Designing a nanobody against a DsrE/DsrF-like protein

How can a small binder grip a surface that mixes charges, oily side chains and exposed backbone? Covering nonpolar groups pays only if the polar groups beside them still find partners. That is the problem posed by this site on a DsrE/DsrF-like family protein from Succinivibrionaceae.

Target sequence: MILIVISSSPVIDNLYEQGIETALNLADAEIDVSVLIEGEFLNCVEANPQCTGAKKLGQCKLYEVSVYSQSKVDLPFVKAIDTANLQQQASKIVVF

Starting nanobody (VHH): EVQLVESGGGLVQAGGSLRLSCVASGISISSTDLAWYRQPPGNERDWVATIEVDSTNYADSVKGRFTVSRDNAKNTLYLQMNSLEPEDTATYYCWDYDHFIWGQGTLVTVSS

Predicted complex (target, then binder):
Amino acid sequence: MILIVISSSPVIDNLYEQGIETALNLADAEIDVSVLIEGEFLNCVEANPQCTGAKKLGQCKLYEVSVYSQSKVDLPFVKAIDTANLQQQASKIVVF
Amino acid sequence: EVQLVESGGGLVQAGGSLRLSCVASGISISSTDLAWYRQPPGNERDWVATIEVDSTNYADSVKGRFTVSRDNAKNTLYLQMNSLEPEDTATYYCWDYDHFIWGQGTLVTVSS
Repeated sequence: MILIVISSSPVIDNLYEQGIETALNLADAEIDVSVLIEGEFLNCVEANPQCTGAKKLGQCKLYEVSVYSQSKVDLPFVKAIDTANLQQQASKIVVF
Repeated sequence: EVQLVESGGGLVQAGGSLRLSCVASGISISSTDLAWYRQPPGNERDWVATIEVDSTNYADSVKGRFTVSRDNAKNTLYLQMNSLEPEDTATYYCWDYDHFIWGQGTLVTVSS
């Protein structure tokens, strides 16, 4: 599985958007891909689940791309997980 | 209609064990991503475990003491809780990540 990590601040640049689009493109190509949110991106989503970054993340659900987090967020499709276990399962990790 | 019904809660002494059940209807638990959460009295719901088709993940506070399993024939998710502590006192819920459904909860009280 390819793991796309979204960690950049969504209020500083659009790098998170490129990461999400990469995950969606991989899913369209029938590649096994998952998304992990962490860092400043996770902080922003926790603070405001209605932000543009959180809305963009919702496209992963439409494409049936699993989205994970180390902490509970107010986005029902995001799965709580032990991130070390998830990272160990990845064949490639790409950070945005 | 998807339903989750928890059971098996009760009063237990510290160091004891309980097994909780979450019986599902309207879905097949063999292909559904599920979780156990708990809500201590007066607090927010805390993550306990996530159960996916091929993997299980636990919160640090329960690792080594709690184990999740599935019984596909009974369409039931189990939470085996060992070495219970008073801090484990909570209402335990199962959660369906695919349909966004909570069960009604089952209360576990651990006395010292």

Every structure and binding effect here is computed, not measured. Numbering is sequential along each chain, with no antibody scheme, and residues belong to the binder unless marked as the target's. Each variant is made from and compared with the working design, the best so far, which is initially the starting nanobody.

1. The first variant combines S55→I, N57→S and F100→Y. In CDR2, S55 has no steady contact, while N57 touches target I81 and hydrogen-bonds to target N85. In CDR3, F100 rests against target P76 and F77. Do these changes improve recognition? Prediction: no, recognition worsens greatly. No reliable bound structure emerges, so no change can be singled out.

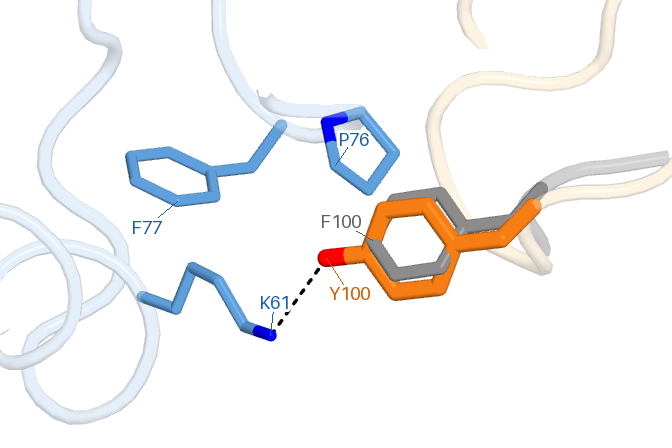
F100→Y beside target K61, P76 and F77, with the old side chain gray, the new one orange and target residues blue. Here and below, any dashes link polar atoms that lie close in one sampled model; some don't hold up in repeat predictions, and the text doesn't count them.

2. F100→D alone replaces the ring lying on target P76 and F77 with a carboxylate. Is this harmful or helpful? Prediction: very harmful, apparently. The binder's placement becomes uncertain. A small, charged group is probably a poor cover for this nonpolar patch.

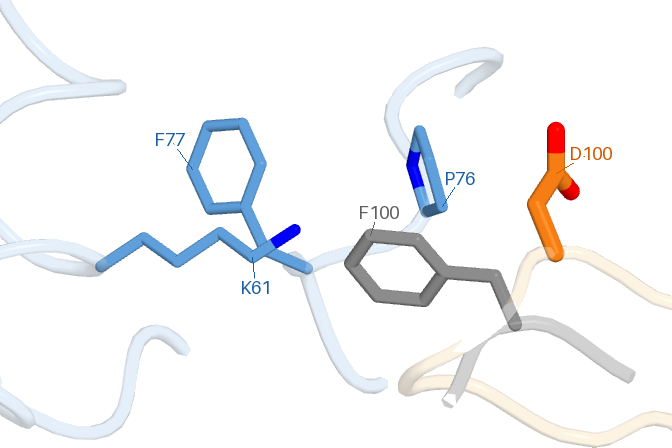
F100→D with target K61, P76 and F77.

3. Next come N57→Y, Y97→E and F100→Y. N57 and F100 hold the contacts already described, and Y97 in CDR3 lies against target K79 and hydrogen-bonds to the backbone of target A80. How well does this variant bind? Prediction: probably far less well than before. It has no dependable pose. Glutamate might suit a lysine, but it gives up the ring's broad surface, one of several possible causes.

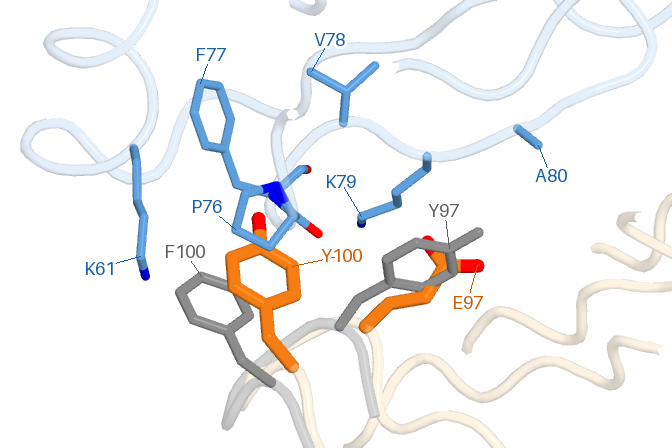
F100→Y and Y97→E overlaid on the working design's pose, near target P76, F77, K79 and A80.

4. T50→N alters a CDR2 residue that hydrogen-bonds to the backbone of target A80. Does the binder now bind more or less avidly? Prediction: much less avidly, it seems. No convincing complex forms. Asparagine can also donate hydrogen bonds, so threonine's particular reach and shape probably matter.

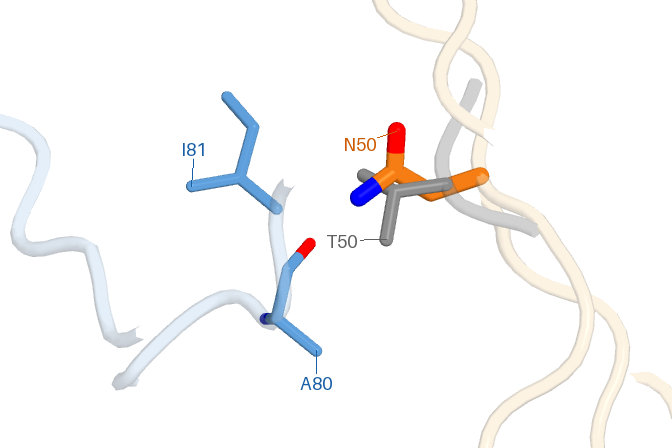
T50→N overlaid on the working design's pose, beside target A80 and I81.

5. This variant joins S55→Y, Y58→F and F100→Y. S55 has no lasting partner, Y58 in CDR2 grazes target D82, and F100 covers target P76 and F77. Should it be considered a gain-of-binding variant? Prediction: no, it loses binding heavily. Its pose is unresolved. Every variant with Y100 so far has fared badly, but that change has never come alone.

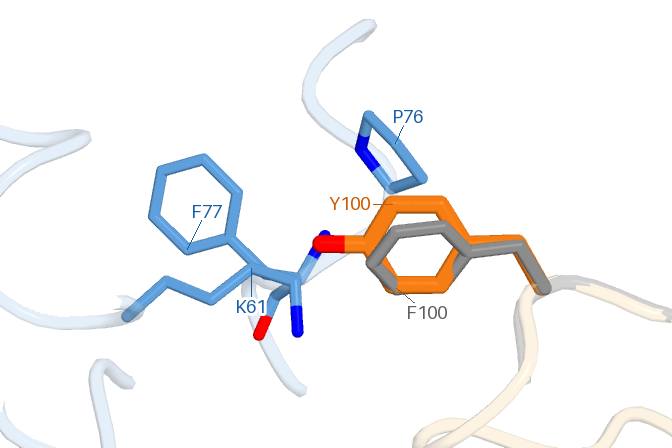
F100→Y overlaid on the working design's pose, near target K61, P76 and F77.

6. D33→F, N57→L and Y97→F each remove a polar group. D33 in CDR1 forms a salt bridge with target K79, while N57 bonds to target N85 and Y97 to the target A80 backbone. Does recognition improve? Prediction: no, it worsens sharply. The model finds no trustworthy arrangement. Extra nonpolar surface probably cannot repay the lost polar partners.

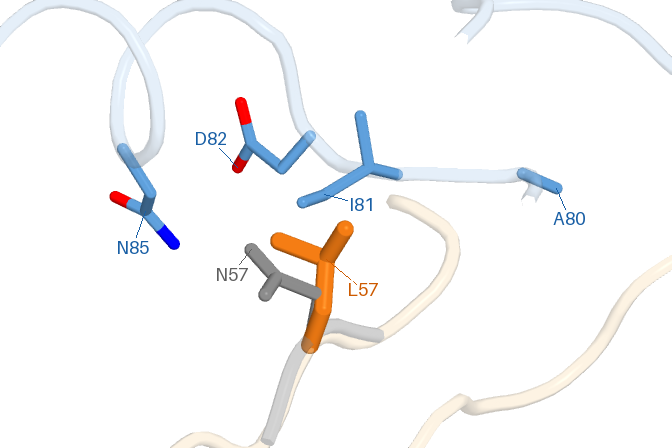
N57→L overlaid on the working design's pose, among target A80, I81, D82 and N85.

7. D33→N keeps the size of the residue paired with target K79 but removes its charge. Is that harmful or helpful? Prediction: strongly harmful, apparently. The binder no longer docks with confidence. Because the shape hardly changes, the salt bridge is the likely missing ingredient.

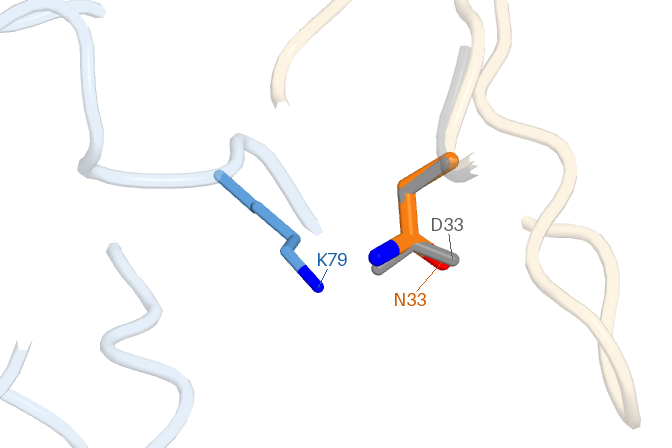
D33→N overlaid on the working design's pose, beside target K79.

8. Y97→W enlarges the ring that meets target K79 and the target A80 backbone. How well does the binder bind afterward? Prediction: probably much less well. No clear binding mode remains. Tryptophan is bulkier and lacks the hydroxyl, so being aromatic seems insufficient here.

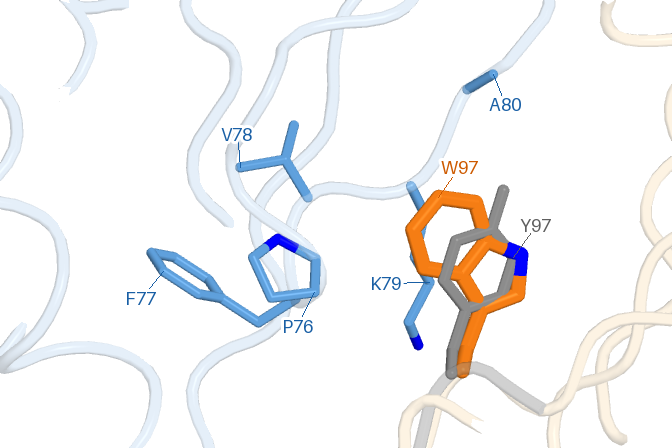
Y97→W overlaid on the working design's pose, along target P76 through A80.

9. D33→I, Y97→N and F100→Y alter two residues touching target K79 and one touching target P76 and F77. Is binding more or less avid? Prediction: far less avid, it seems. The complex is poorly defined. Losing the charge at 33 could suffice, judging from D33→N.

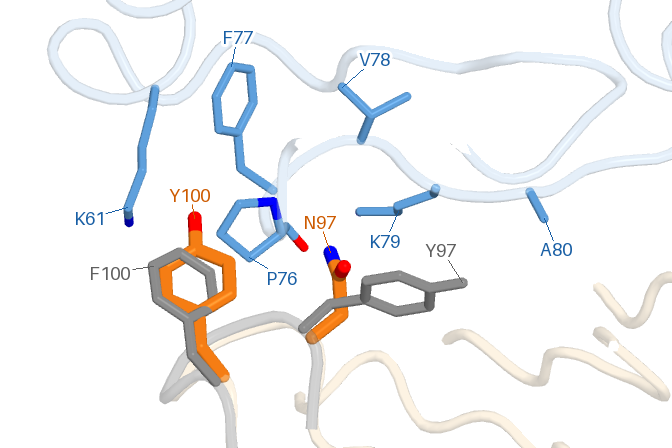
F100→Y and Y97→N overlaid on the working design's pose, near target P76, F77, K79 and A80.

10. Now consider E52→V, Y58→R and W95→R. E52 in CDR2 touches and hydrogen-bonds to target Y68 and forms a salt bridge with target K79. Y58 skims target D82, and W95 in CDR3 leans on target P76. Is this a gain-of-binding variant? Prediction: no, it loses a great deal. No credible pose appears. Removing an acid and adding two positive charges may suit the area around target K79 poorly.

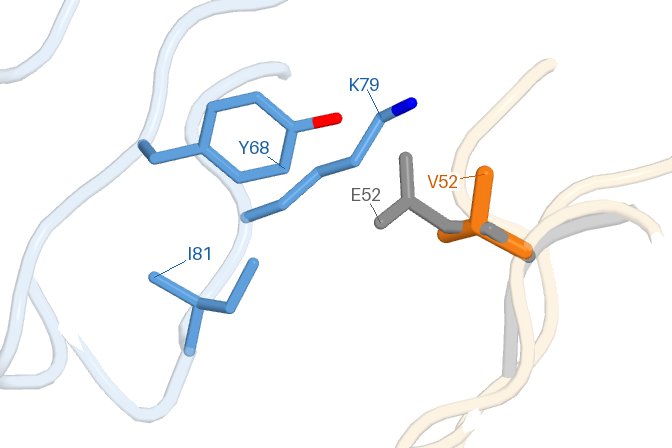
E52→V overlaid on the working design's pose, with target Y68, K79 and I81.

11. E52→D shortens the acid that meets target Y68 and K79. With it come S55→I, at a position with no steady contact, and N57→S, beside target I81 and N85. Does recognition improve? Prediction: yes, it improves, and this becomes the working design. D52 keeps the hydrogen bond and salt bridge. I55 nestles against target I81, N85, L86 and Q89, while S57 retains both of asparagine's contacts and adds a hydrogen bond to the target D82 backbone. Binder D54, however, now sits near target D32, a like charge. The added packing plausibly helps, but I55 and S57 also appeared in variant 1, so their partners matter: here D52 is present and F100 is kept.

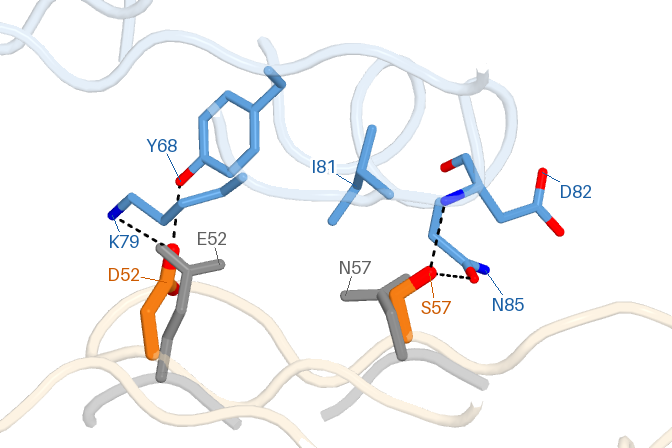
N57→S and E52→D with target Y68, K79, I81, D82 and N85.

12. S31→T adds a methyl group to a CDR1 residue with no regular target contact. Harmful or helpful? Prediction: neither, apparently. T31 also finds no steady partner, which probably explains the indifference. The working design keeps serine.

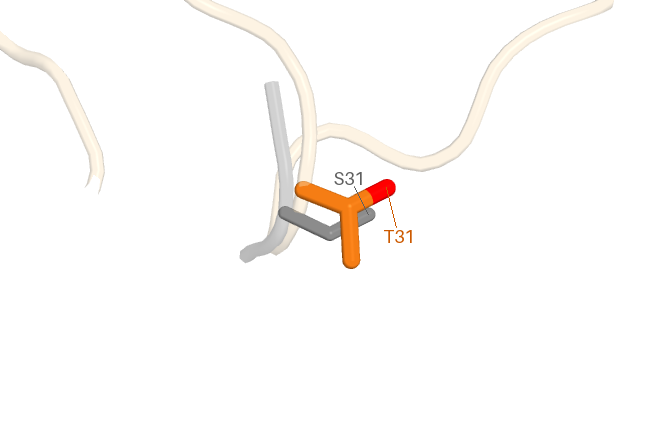
S31→T, with no target residue close enough to draw.

13. Y58→Q replaces a ring that only brushes target D82 and N85. How well does this variant bind? Prediction: probably less well than before. Glutamine brushes the same residues, but I55 loses its contact with target N85. The tyrosine may help by supporting the shape of CDR2.

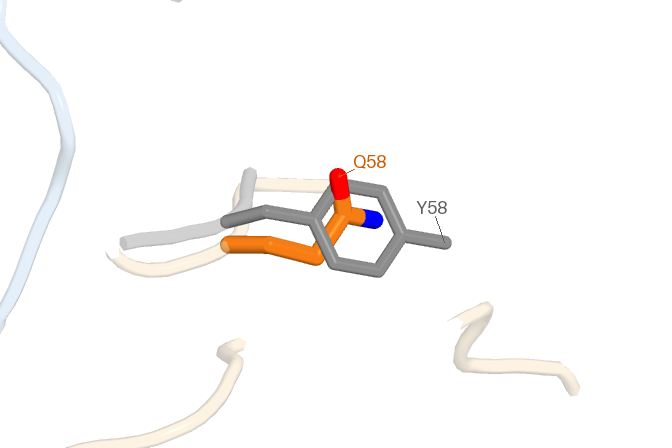
Y58→Q, with no target residue within drawing range.

14. T50→Y puts a large ring where threonine bonds to the target A80 backbone. Is binding more or less avid? Prediction: much less avid, it seems. The binder cannot be placed reliably. As with asparagine, a longer side chain probably cannot reproduce threonine's close fit.

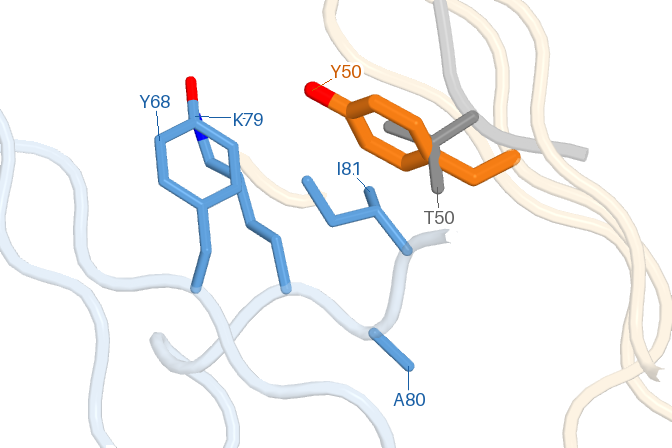
T50→Y with target Y68, K79, A80 and I81.

15. D54→K reverses the charge of the CDR2 residue near target D32. Should this count as a gain-of-binding variant? Prediction: yes, it gains binding, and it becomes the working design. K54 forms a salt bridge with target D32 and hydrogen-bonds to target S34 and the target V33 backbone. Turning repulsion into attraction is the likely reason.

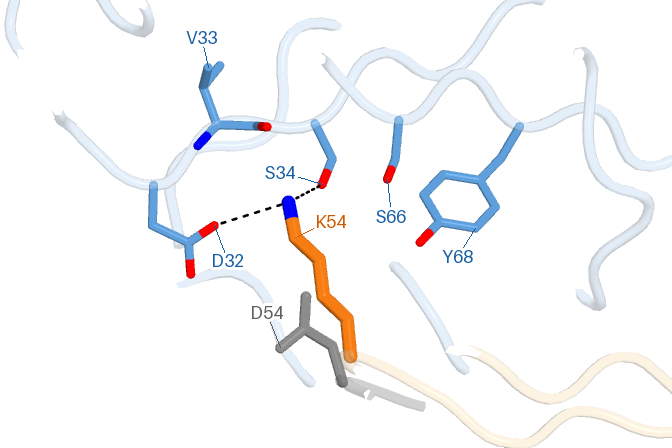
D54→K with target D32, V33, S34, S66 and Y68.

16. Here T56→S accompanies W95→M and F100→M. T56 in CDR2 scarcely reaches target N85, W95 rests on target P76, and F100 now contacts target K61, P76 and F77. Is recognition improved? Prediction: no, it worsens greatly. S56 stays peripheral and both methionines touch target P76, but M100 misses target K61 and F77. A new backbone hydrogen bond between binder D98 and target K61 does not compensate. Flexible chains probably cover this patch less well than rings.

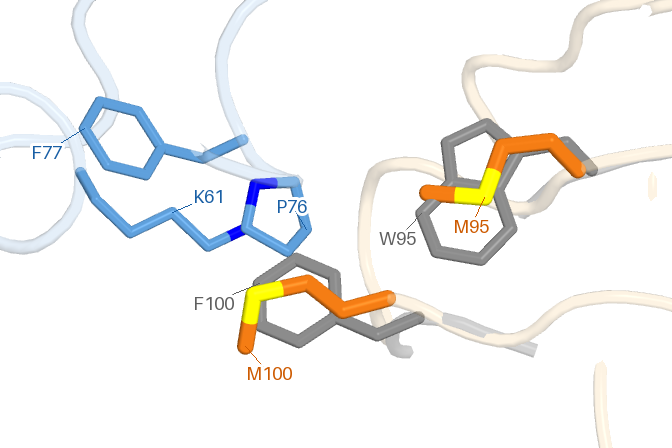
F100→M and W95→M with target K61, P76 and F77.

17. This variant combines S31→T, K54→T and F100→D. S31 has no steady partner, K54 engages target D32, V33 and S34, and F100 spans target K61, P76 and F77. Harmful or helpful? Prediction: harmful, apparently. T31 still lacks a partner, T54 merely grazes target Y68 and Q89, and D100 keeps only target P76. The lost salt bridge and lost ring probably both contribute.

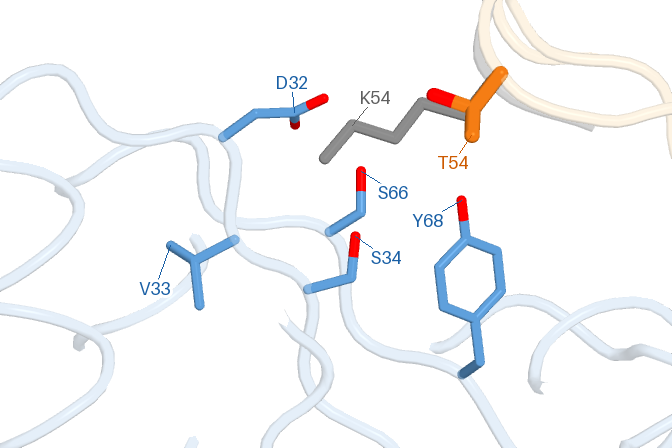
K54→T with target D32, V33, S34, S66 and Y68.

18. D33→S, I55→T and Y97→R come together. D33 pairs with target K79, I55 fits against target Y68, I81, N85, L86 and Q89, and Y97 contacts target V78, K79 and the A80 backbone. How well does this variant bind? Prediction: probably far less well. No secure pose is found. Target K79 would lose an acid and gain a positive neighbor, though the smaller, more polar T55 may also hurt.

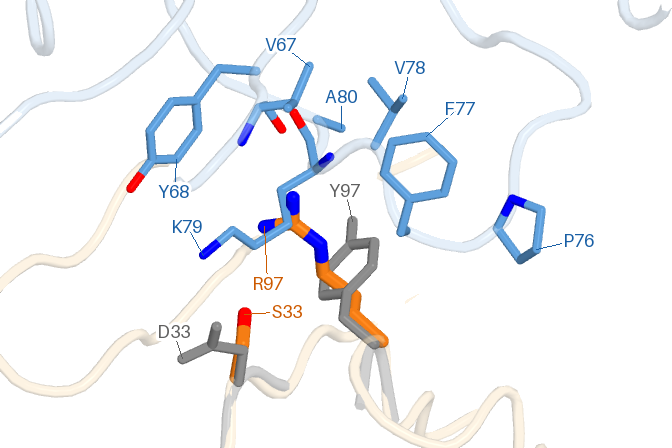
Y97→R and D33→S overlaid on the working design's pose, near target Y68, V78, K79 and A80.

The best design overall is variant 15, which carries E52→D, D54→K, S55→I and N57→S. It is predicted to bind far better than the start, with moderate confidence in the modelled interface.

Final nanobody: EVQLVESGGGLVQAGGSLRLSCVASGISISSTDLAWYRQPPGNERDWVATIDVKITSYADSVKGRFTVSRDNAKNTLYLQMNSLEPEDTATYYCWDYDHFIWGQGTLVTVSS

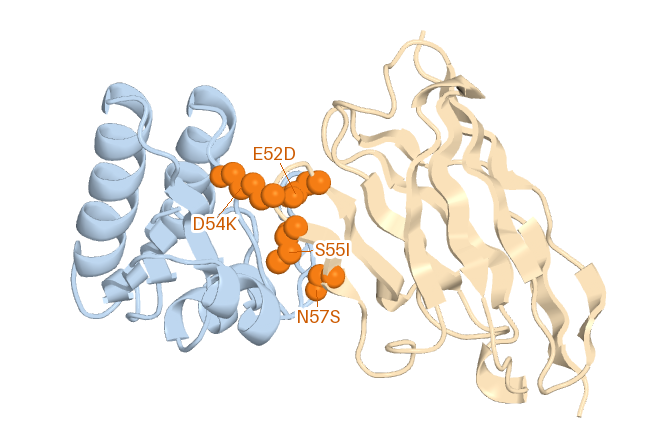
The final complex, with the target pale blue, the binder pale orange and side chains that differ from the start as orange spheres.

What does this target want? The predictions favor matched charges: aspartates at binder positions 33 and 52 for target K79, and lysine at 54 for target D32. They favor T50 and Y97 for hydrogen bonds to the target A80 backbone, and rings at 95 and 100 for the patch around target P76. Nonpolar I55 and small, polar S57 suit the region around target I81 and N85, though they were favored only alongside D52.

In the framework, W47 covers target A80 and I81, and K63 pairs with target D82. Binder D60 remains near that same acid, a possible repulsion left untested.

The predictions argue against neutralizing D33, enlarging T50, replacing Y97, giving up the ring at 100 or placing an acid beside target D32. They also favor keeping Y58, even though it makes little direct contact.